# Mutating a nanobody against a Cytophagales carrier domain

The target is a carrier domain-containing protein from Cytophagales.

Target sequence: MITHKTNSLRQNIAQLIQQQKGIRTSRILTQSFEQLGFDLVDLIDIILAVEHKFEVTIPDEVPLNSVDDFVSFIKGEGAAAPLAVH

Starting nanobody, numbered sequentially like the target: EVQLVESGGGLVQPGGSLRLSCAASGYSVSDMELGWYRQAPGKGREFVAAIKDEDSTRYADSVKGRFTISRDNSKNTVYLQMNSLRAEDTAVYYCAAVFKRPGMGVYWGQGTQVTVSS

This is the structural model for those sequences.
Amino acid sequence: MITHKTNSLRQNIAQLIQQQKGIRTSRILTQSFEQLGFDLVDLIDIILAVEHKFEVTIPDEVPLNSVDDFVSFIKGEGAAAPLAVH
Amino acid sequence: EVQLVESGGGLVQPGGSLRLSCAASGYSVSDMELGWYRQAPGKGREFVAAIKDEDSTRYADSVKGRFTISRDNSKNTVYLQMNSLRAEDTAVYYCAAVFKRPGMGVYWGQGTQVTVSS
């Protein structure tokens, strides 16, 4: 079940990105944002969506090159609570 | 580390013009994609314009034909020329940057106020 919680967060972020950018979650889960061809606008759209959904503030300089970087940030915030889905 | 400082905001009449500047330090603007966002009171930040290369620019539909983004690598600065300003352009304008290479995040400036009012 712990593995399923981690997969759930990763999947939730991938679904959020799909909703924002229209890219299949299978590509989002396997490719970096550079490989997906994301530009500045794409990254900011995703950041704002993640901040809203998970009620976090992502500081400047946090490296965000893949879904896993968002997962690491949310887990590293000390948000021990389960995935926030608001 | 990257610092972005916006300037050039102010009070202007409808139909007027302003030029915003975003001076970067720490890294060359040629290694970054830079853009302008704005936030009106009670609203979220919205995209205005972005520049990746001299030939690769994007604009929000609401500003096309009125605003021009440009880059001067020798001054390490990105500009937003705003013409034919309207009341709905009133907002705090933010410069944002991301490196063209992976491993760096998005950087924001502190914002510069633009007010379009008679």
């Amino acid at each position: 079940m712990i593995t399923h919680k981690t997969n759930s967060l990763r999947q939730n972020i991938a679904q959020l990105i799909q909703q924002q950018k229209g890219i299949r979650t299978s590509r989002i889960l396997t490719q970096s944002f550079e490989q997906l061809g994301f530009d500045l606008v794409d990254l900011i759209d995703i950041i704002l969506a993640v901040e809203h959904k998970f009620e976090v503030t992502i500081p400047d300089e946090v490296p965000l090159n893949s879904v896993d970087d968002f997962v690491s940030f949310i887990k590293g915030e000390g948000a021990a609570a389960p995935l926030a889905v608001h | 580390e990257v610092q972005l400082v916006e300037s050039g905001g102010g009070l202007v009449q409808p139909g007027g013009s302003l030029r915003l500047s975003c001076a970067a330090s720490g890294y060359s603007v040629s290694d970054m994609e830079l853009g302008w966002y704005r936030q009106a009171p009670g609203k979220g930040r919205e995209f205005v314009a972005a520049i990746k290369d001299e030939d690769s620019t994007r604009y929000a539909d609401s500003v096309k034909g009125r605003f021009t983004i440009s880059r001067d690598n020798s001054k390490n600065t990105v500009y937003l020329q705003m013409n034919s300003l309207r009341a709905e352009d009133t907002a705090v304008y933010y410069c944002a940057a991301v490196f063209k290479r992976p491993g760096m995040g998005v950087y924001w400036g502190q914002g510069t106020q633009v007010t379009v009012s008679s």

All structures and outcomes here were computed, so they are predictions that no measurement has verified.

## V98->L and G103->Q

With V98->L and G103->Q in CDR3, the binder was predicted to outperform the starting design. L98 kept the target's L40 and traded L43 for D39, while Q103 rested against target P63, which glycine had only grazed. Nearby, binder K52 gained a salt bridge to target D39, and binder M104 a backbone hydrogen bond to target L64. Either mutation could have been responsible, and the pair became the running best.

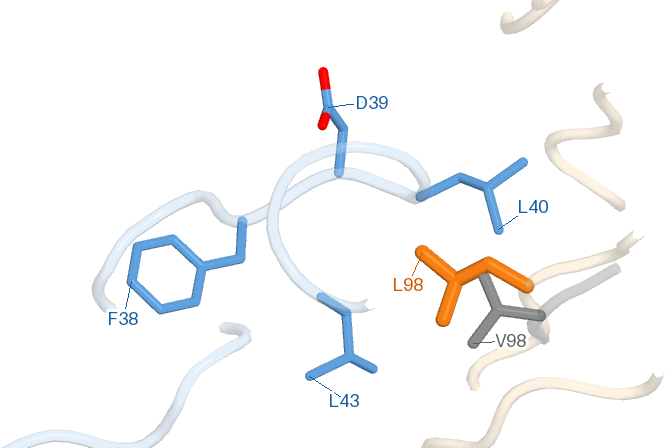
V98->L beside target D39, L40 and L43, with the old side chain in gray, the new in orange and target residues in blue. These views use one predicted model apiece and draw its polar contacts as dashes; the discussion ignores those that don't recur across predictions.

## L98->F

As for L98->F, the binder ended up binding worse in the prediction. The ring touched the target's L43 as well as D39 and L40, so lost contact was not the explanation. Leucine, which stayed, may simply fit this spot better.

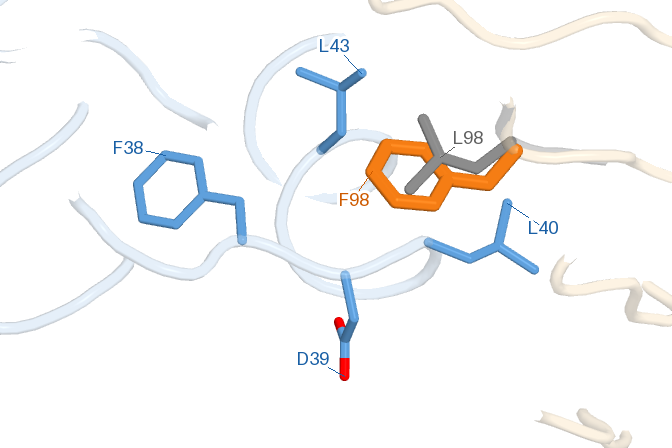
L98->F among target F38, D39, L40 and L43.

## A96->F and Q103->L

The variant with A96->F and Q103->L, both in CDR3, was predicted to bind far less tightly than the running best. It could not be placed reliably on the target. A ring might crowd the target's L40 and I44, which alanine had just brushed, but losing glutamine beside target P63 could also have mattered. Neither mutation was kept.

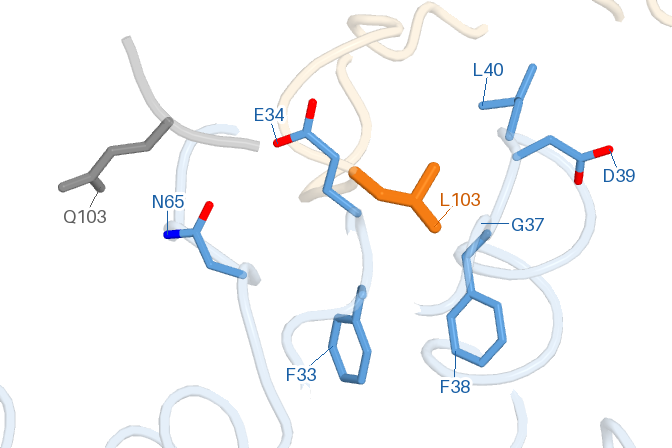
Q103->L overlaid on the earlier pose, near target E34, F38 and N65.

## E33->N and A96->G

Next came E33->N in CDR1 and A96->G. What followed for predicted binding was severe impairment, with no trustworthy pose, and both were dropped. Binder E33 had hydrogen-bonded to the backbone of target L40. Asparagine may be too short for that, and glycine may loosen the base of CDR3.

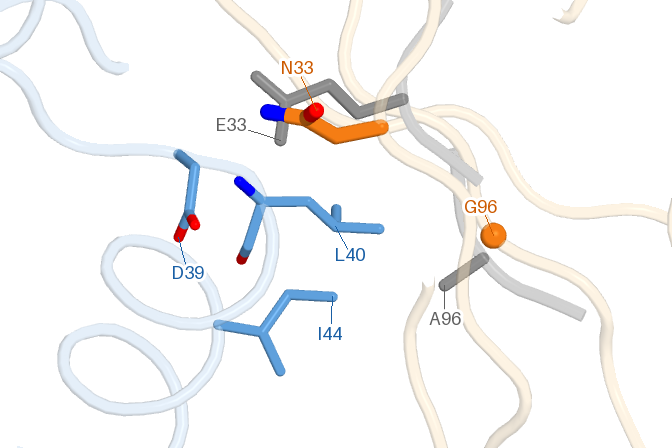
E33->N and A96->G with target D39, L40 and I44.

## R58->K and M104->I

Computationally, the binder carrying R58->K in CDR2 and M104->I in CDR3 bound unfavorably compared with the running best. Lysine preserved the salt bridge to target D39 but lost arginine's contact with target V41. Isoleucine retained the backbone hydrogen bonds to the target's L64 and N65 but gave up packing against E34, L43 and N65. Either loss could explain the result, and the pair was set aside.

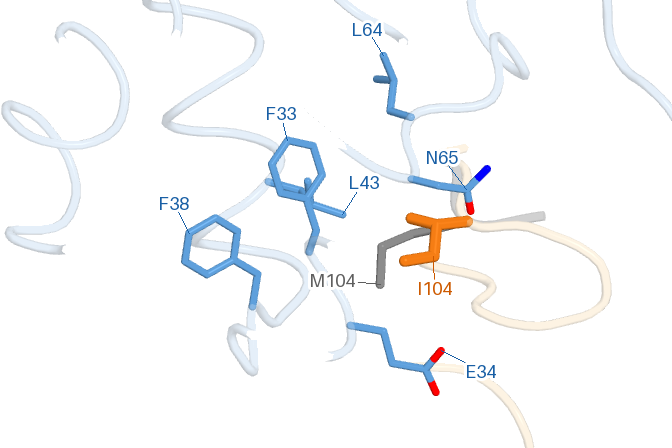
M104->I near target E34, L43, L64 and N65.

## V106->I and Y107->L

With V106->I and Y107->L in CDR3, the binder roughly matched the running best in the model. I106 stayed on the target's L43, I44 and I47, left L40 and added a backbone hydrogen bond to E61. L107 lay against target D60 and E61, where tyrosine had touched E61. These aliphatic replacements seemed tolerated together but were not adopted.

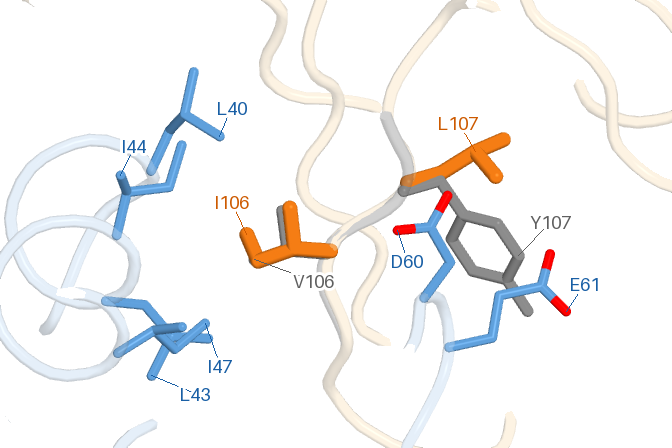
V106->I and Y107->L beside target I44, I47, D60 and E61.

## G35->Y and G105->S

As for G35->Y in CDR1 and G105->S in CDR3, the binder ended up with far worse predicted binding. Where glycine had skimmed target L40, Y35 pressed against L40 and V41 and hydrogen-bonded to the L40 backbone. However, the pose shifted, binder E33 lost its hold on target D39 and L40, and S105 found no lasting partner. The bulky tyrosine may have displaced the target. Both were discarded.

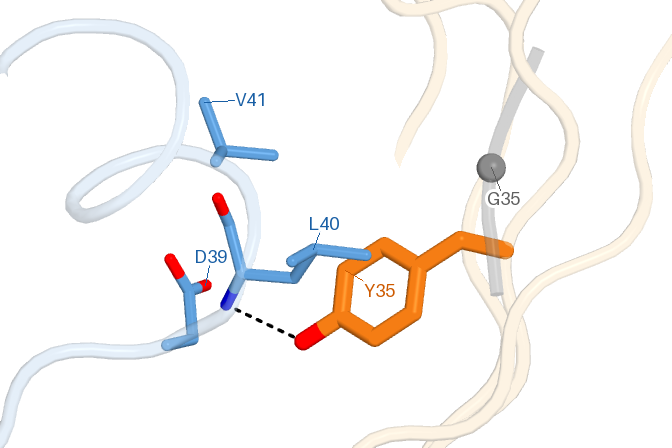
G35->Y next to target D39, L40 and V41.

## E33->M and A96->N

The complex with the E33->M and A96->N variant was modelled as much weaker than the running best. Methionine removed a like charge near target D39 and packed against it and L40, but could not supply the hydrogen bond to the L40 backbone. Binder K52 also lost its salt bridge. N96 put a polar group at the edge of the target's hydrophobic L40 and I44, another possible cost. Neither went forward.

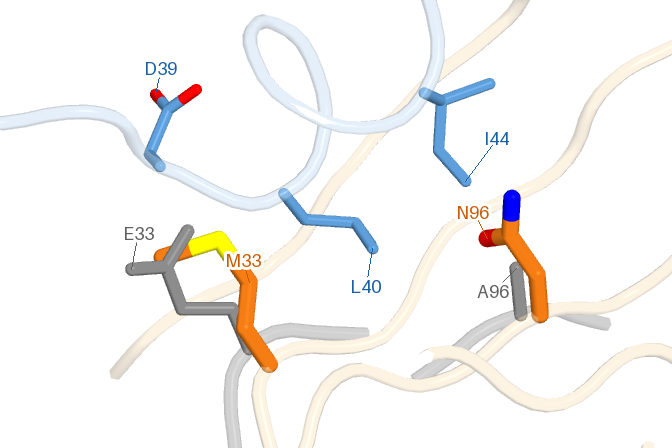
E33->M and A96->N near target D39, L40 and I44.

## V106->Y

The binder was then changed by V106->Y, and the predicted result was impairment. Valine had nestled among the target's L40, L43, I44 and I47. Tyrosine kept only I47, reaching instead to target D60 and the I58 backbone, while binder M104 lost its backbone hydrogen bonds. The ring was probably too large for this hydrophobic patch, and valine remained.

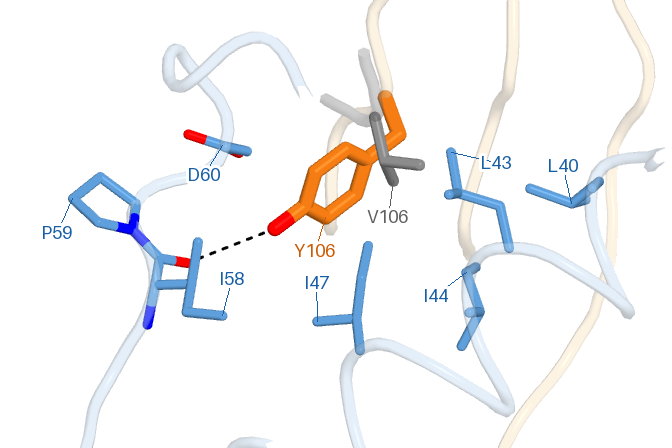
V106->Y with target L43, I44, I47, I58 and D60.

## G105->Y

Computationally, the binder carrying G105->Y bound favorably compared with the running best. Glycine had scarcely reached target V62, whereas tyrosine lay along E61, V62 and P63. Binder Q103 picked up target N65, though binder Y107 let go of target E61. Covering this loop with a broad ring likely supplied the gain, and the mutant became the running best.

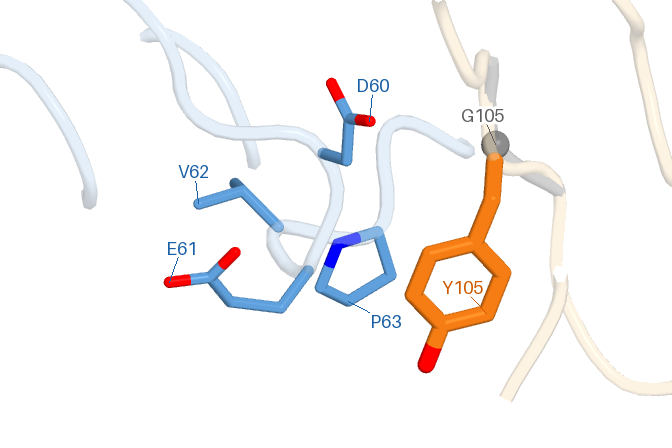
G105->Y along target E61, V62 and P63.

## E54->D and K100->V

With E54->D in CDR2 and K100->V in CDR3, the binder was predicted to underperform the running best. Neither acid at 54 engaged the target consistently. V100 packed against target E34, where lysine had brushed F38, and binder Q103 lost target N65. Removing a positive charge near an acidic surface may have hurt, though the mutations were not separated. Both were dropped.

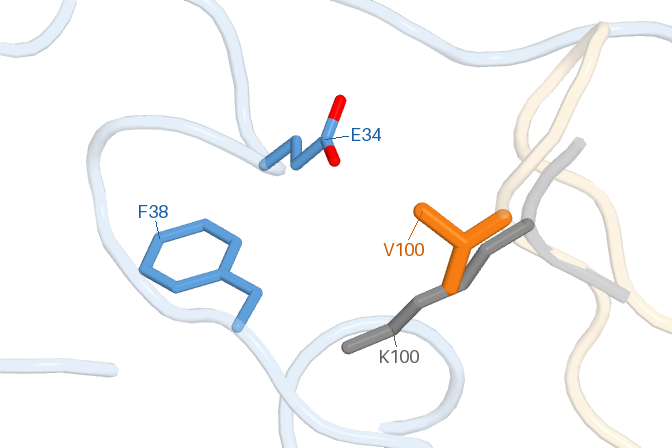
K100->V beside target E34 and F38.

## K52->L and M104->I

As for K52->L in CDR2 and M104->I, the binder ended up binding better in the model. Leucine replaced a salt bridge to target D39 with packing. I104 lost the target's F33, kept E34 and the backbone hydrogen bonds, and settled against L64 and N65. The pair became the running best. M104->I had fared worse alongside R58->K and before Y105 arrived, so its partner mutation or its surroundings probably mattered.

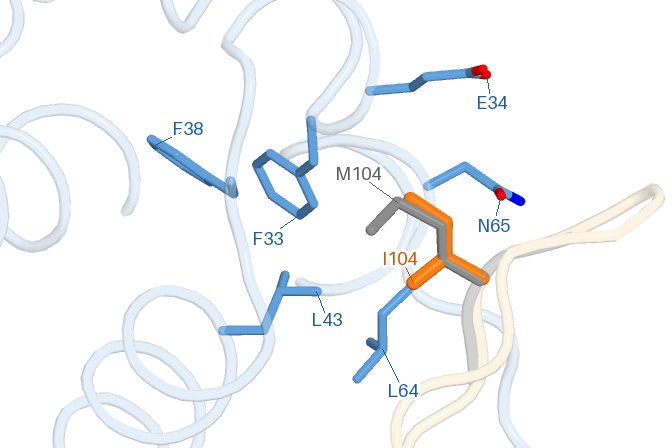
M104->I among target F33, E34, L64 and N65.

## P102->F

The P102->F variant was expected to bind about as tightly as the running best. Neither side chain at this CDR3 position made sustained contact with the target, which likely explained the indifference. Proline stayed.

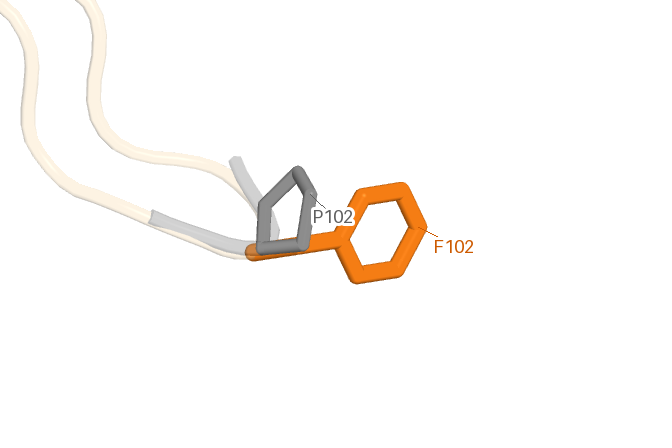
P102->F, with no target residue close enough to be drawn.

## A96->L

The next change was A96->L alone, and predicted binding suffered. Leucine packed against the target's L40 and I44, which alanine had hardly touched, while binder L98 lost target D39. The extra contact did not pay off, so A96 remained. Every mutant that replaced it had fared worse, suggesting a preference for alanine's small, nonpolar side chain.

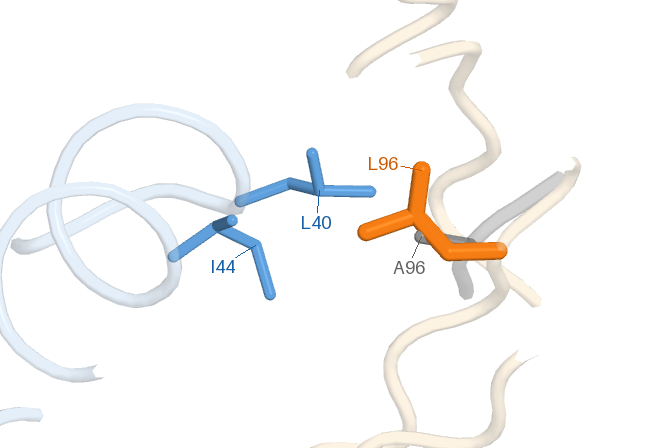
A96->L against target L40 and I44.

## I104->E and V106->R

Computationally, the binder carrying I104->E and V106->R bound very unfavorably compared with the running best. No dependable pose emerged. In the earlier pose, glutamate would sit near the target's like-charged E34, and arginine against hydrophobic I44 and I47. Either mismatch could have disrupted the interface, and neither was kept.

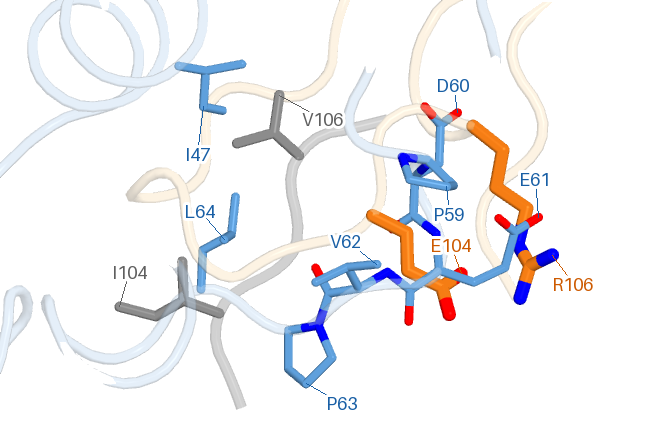
I104->E and V106->R overlaid on the earlier pose, near target I47, E61 and L64.

## L98->I

With L98->I in place, the binder fell short of the running best in the prediction. Isoleucine held the target's L40 and L43 but lost D39, and binder I104 stopped packing against target L64 and N65. Since phenylalanine had also done worse, leucine's particular shape seemed to matter, and it was retained.

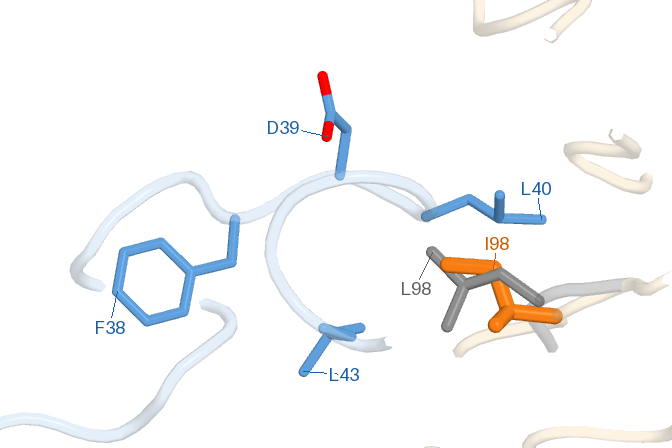
L98->I beside target D39, L40 and L43.

## E33->Q

As for E33->Q, the binder ended up with about the same predicted binding. Glutamine preserved both the packing against target D39 and the hydrogen bond to the L40 backbone. Reach and hydrogen bonding therefore appeared more important here than charge. E33 stayed.

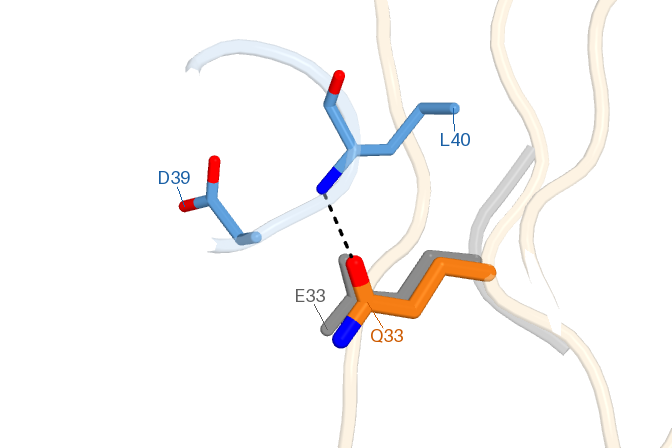
E33->Q with target D39 and L40.

## What this target wants from a binder

The best design combined K52->L, V98->L, G103->Q, M104->I and G105->Y. It was predicted to bind far better than the start, with a confidently modelled interface.

Final sequence: EVQLVESGGGLVQPGGSLRLSCAASGYSVSDMELGWYRQAPGKGREFVAAILDEDSTRYADSVKGRFTISRDNSKNTVYLQMNSLRAEDTAVYYCAALFKRPQIYVYWGQGTQVTVSS

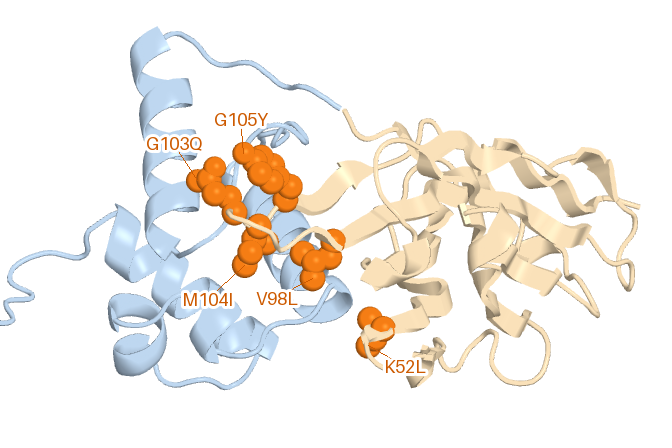
The final complex, with the target in pale blue, the binder in pale orange and side chains that differ from the start as orange spheres.

The predictions favored moderately sized aliphatic side chains over the target's hydrophobic L40, L43, I44 and I47: leucine at binder position 98 and valine, or possibly isoleucine, at 106. Framework residues Y37, F47 and W108 completed the cover over target V41 and I44.

Along the target's D60 to N65 loop, the clearest predicted gain came from tyrosine at binder position 105. The binder's Q103 and I104 also packed there, with I104 adding backbone hydrogen bonds, though neither was tested alone.

Around target D39, the favored binder kept R58 for a salt bridge, L52 for packing, and glutamate or glutamine at 33 to reach the target's L40 backbone.

The predictions argued against aromatic rings at binder positions 98 and 106 and against replacing A96. Less certainly, because these came in pairs, they disfavored bulk at 35, charges at 104 and 106, and shorter or nonpolar side chains at 33.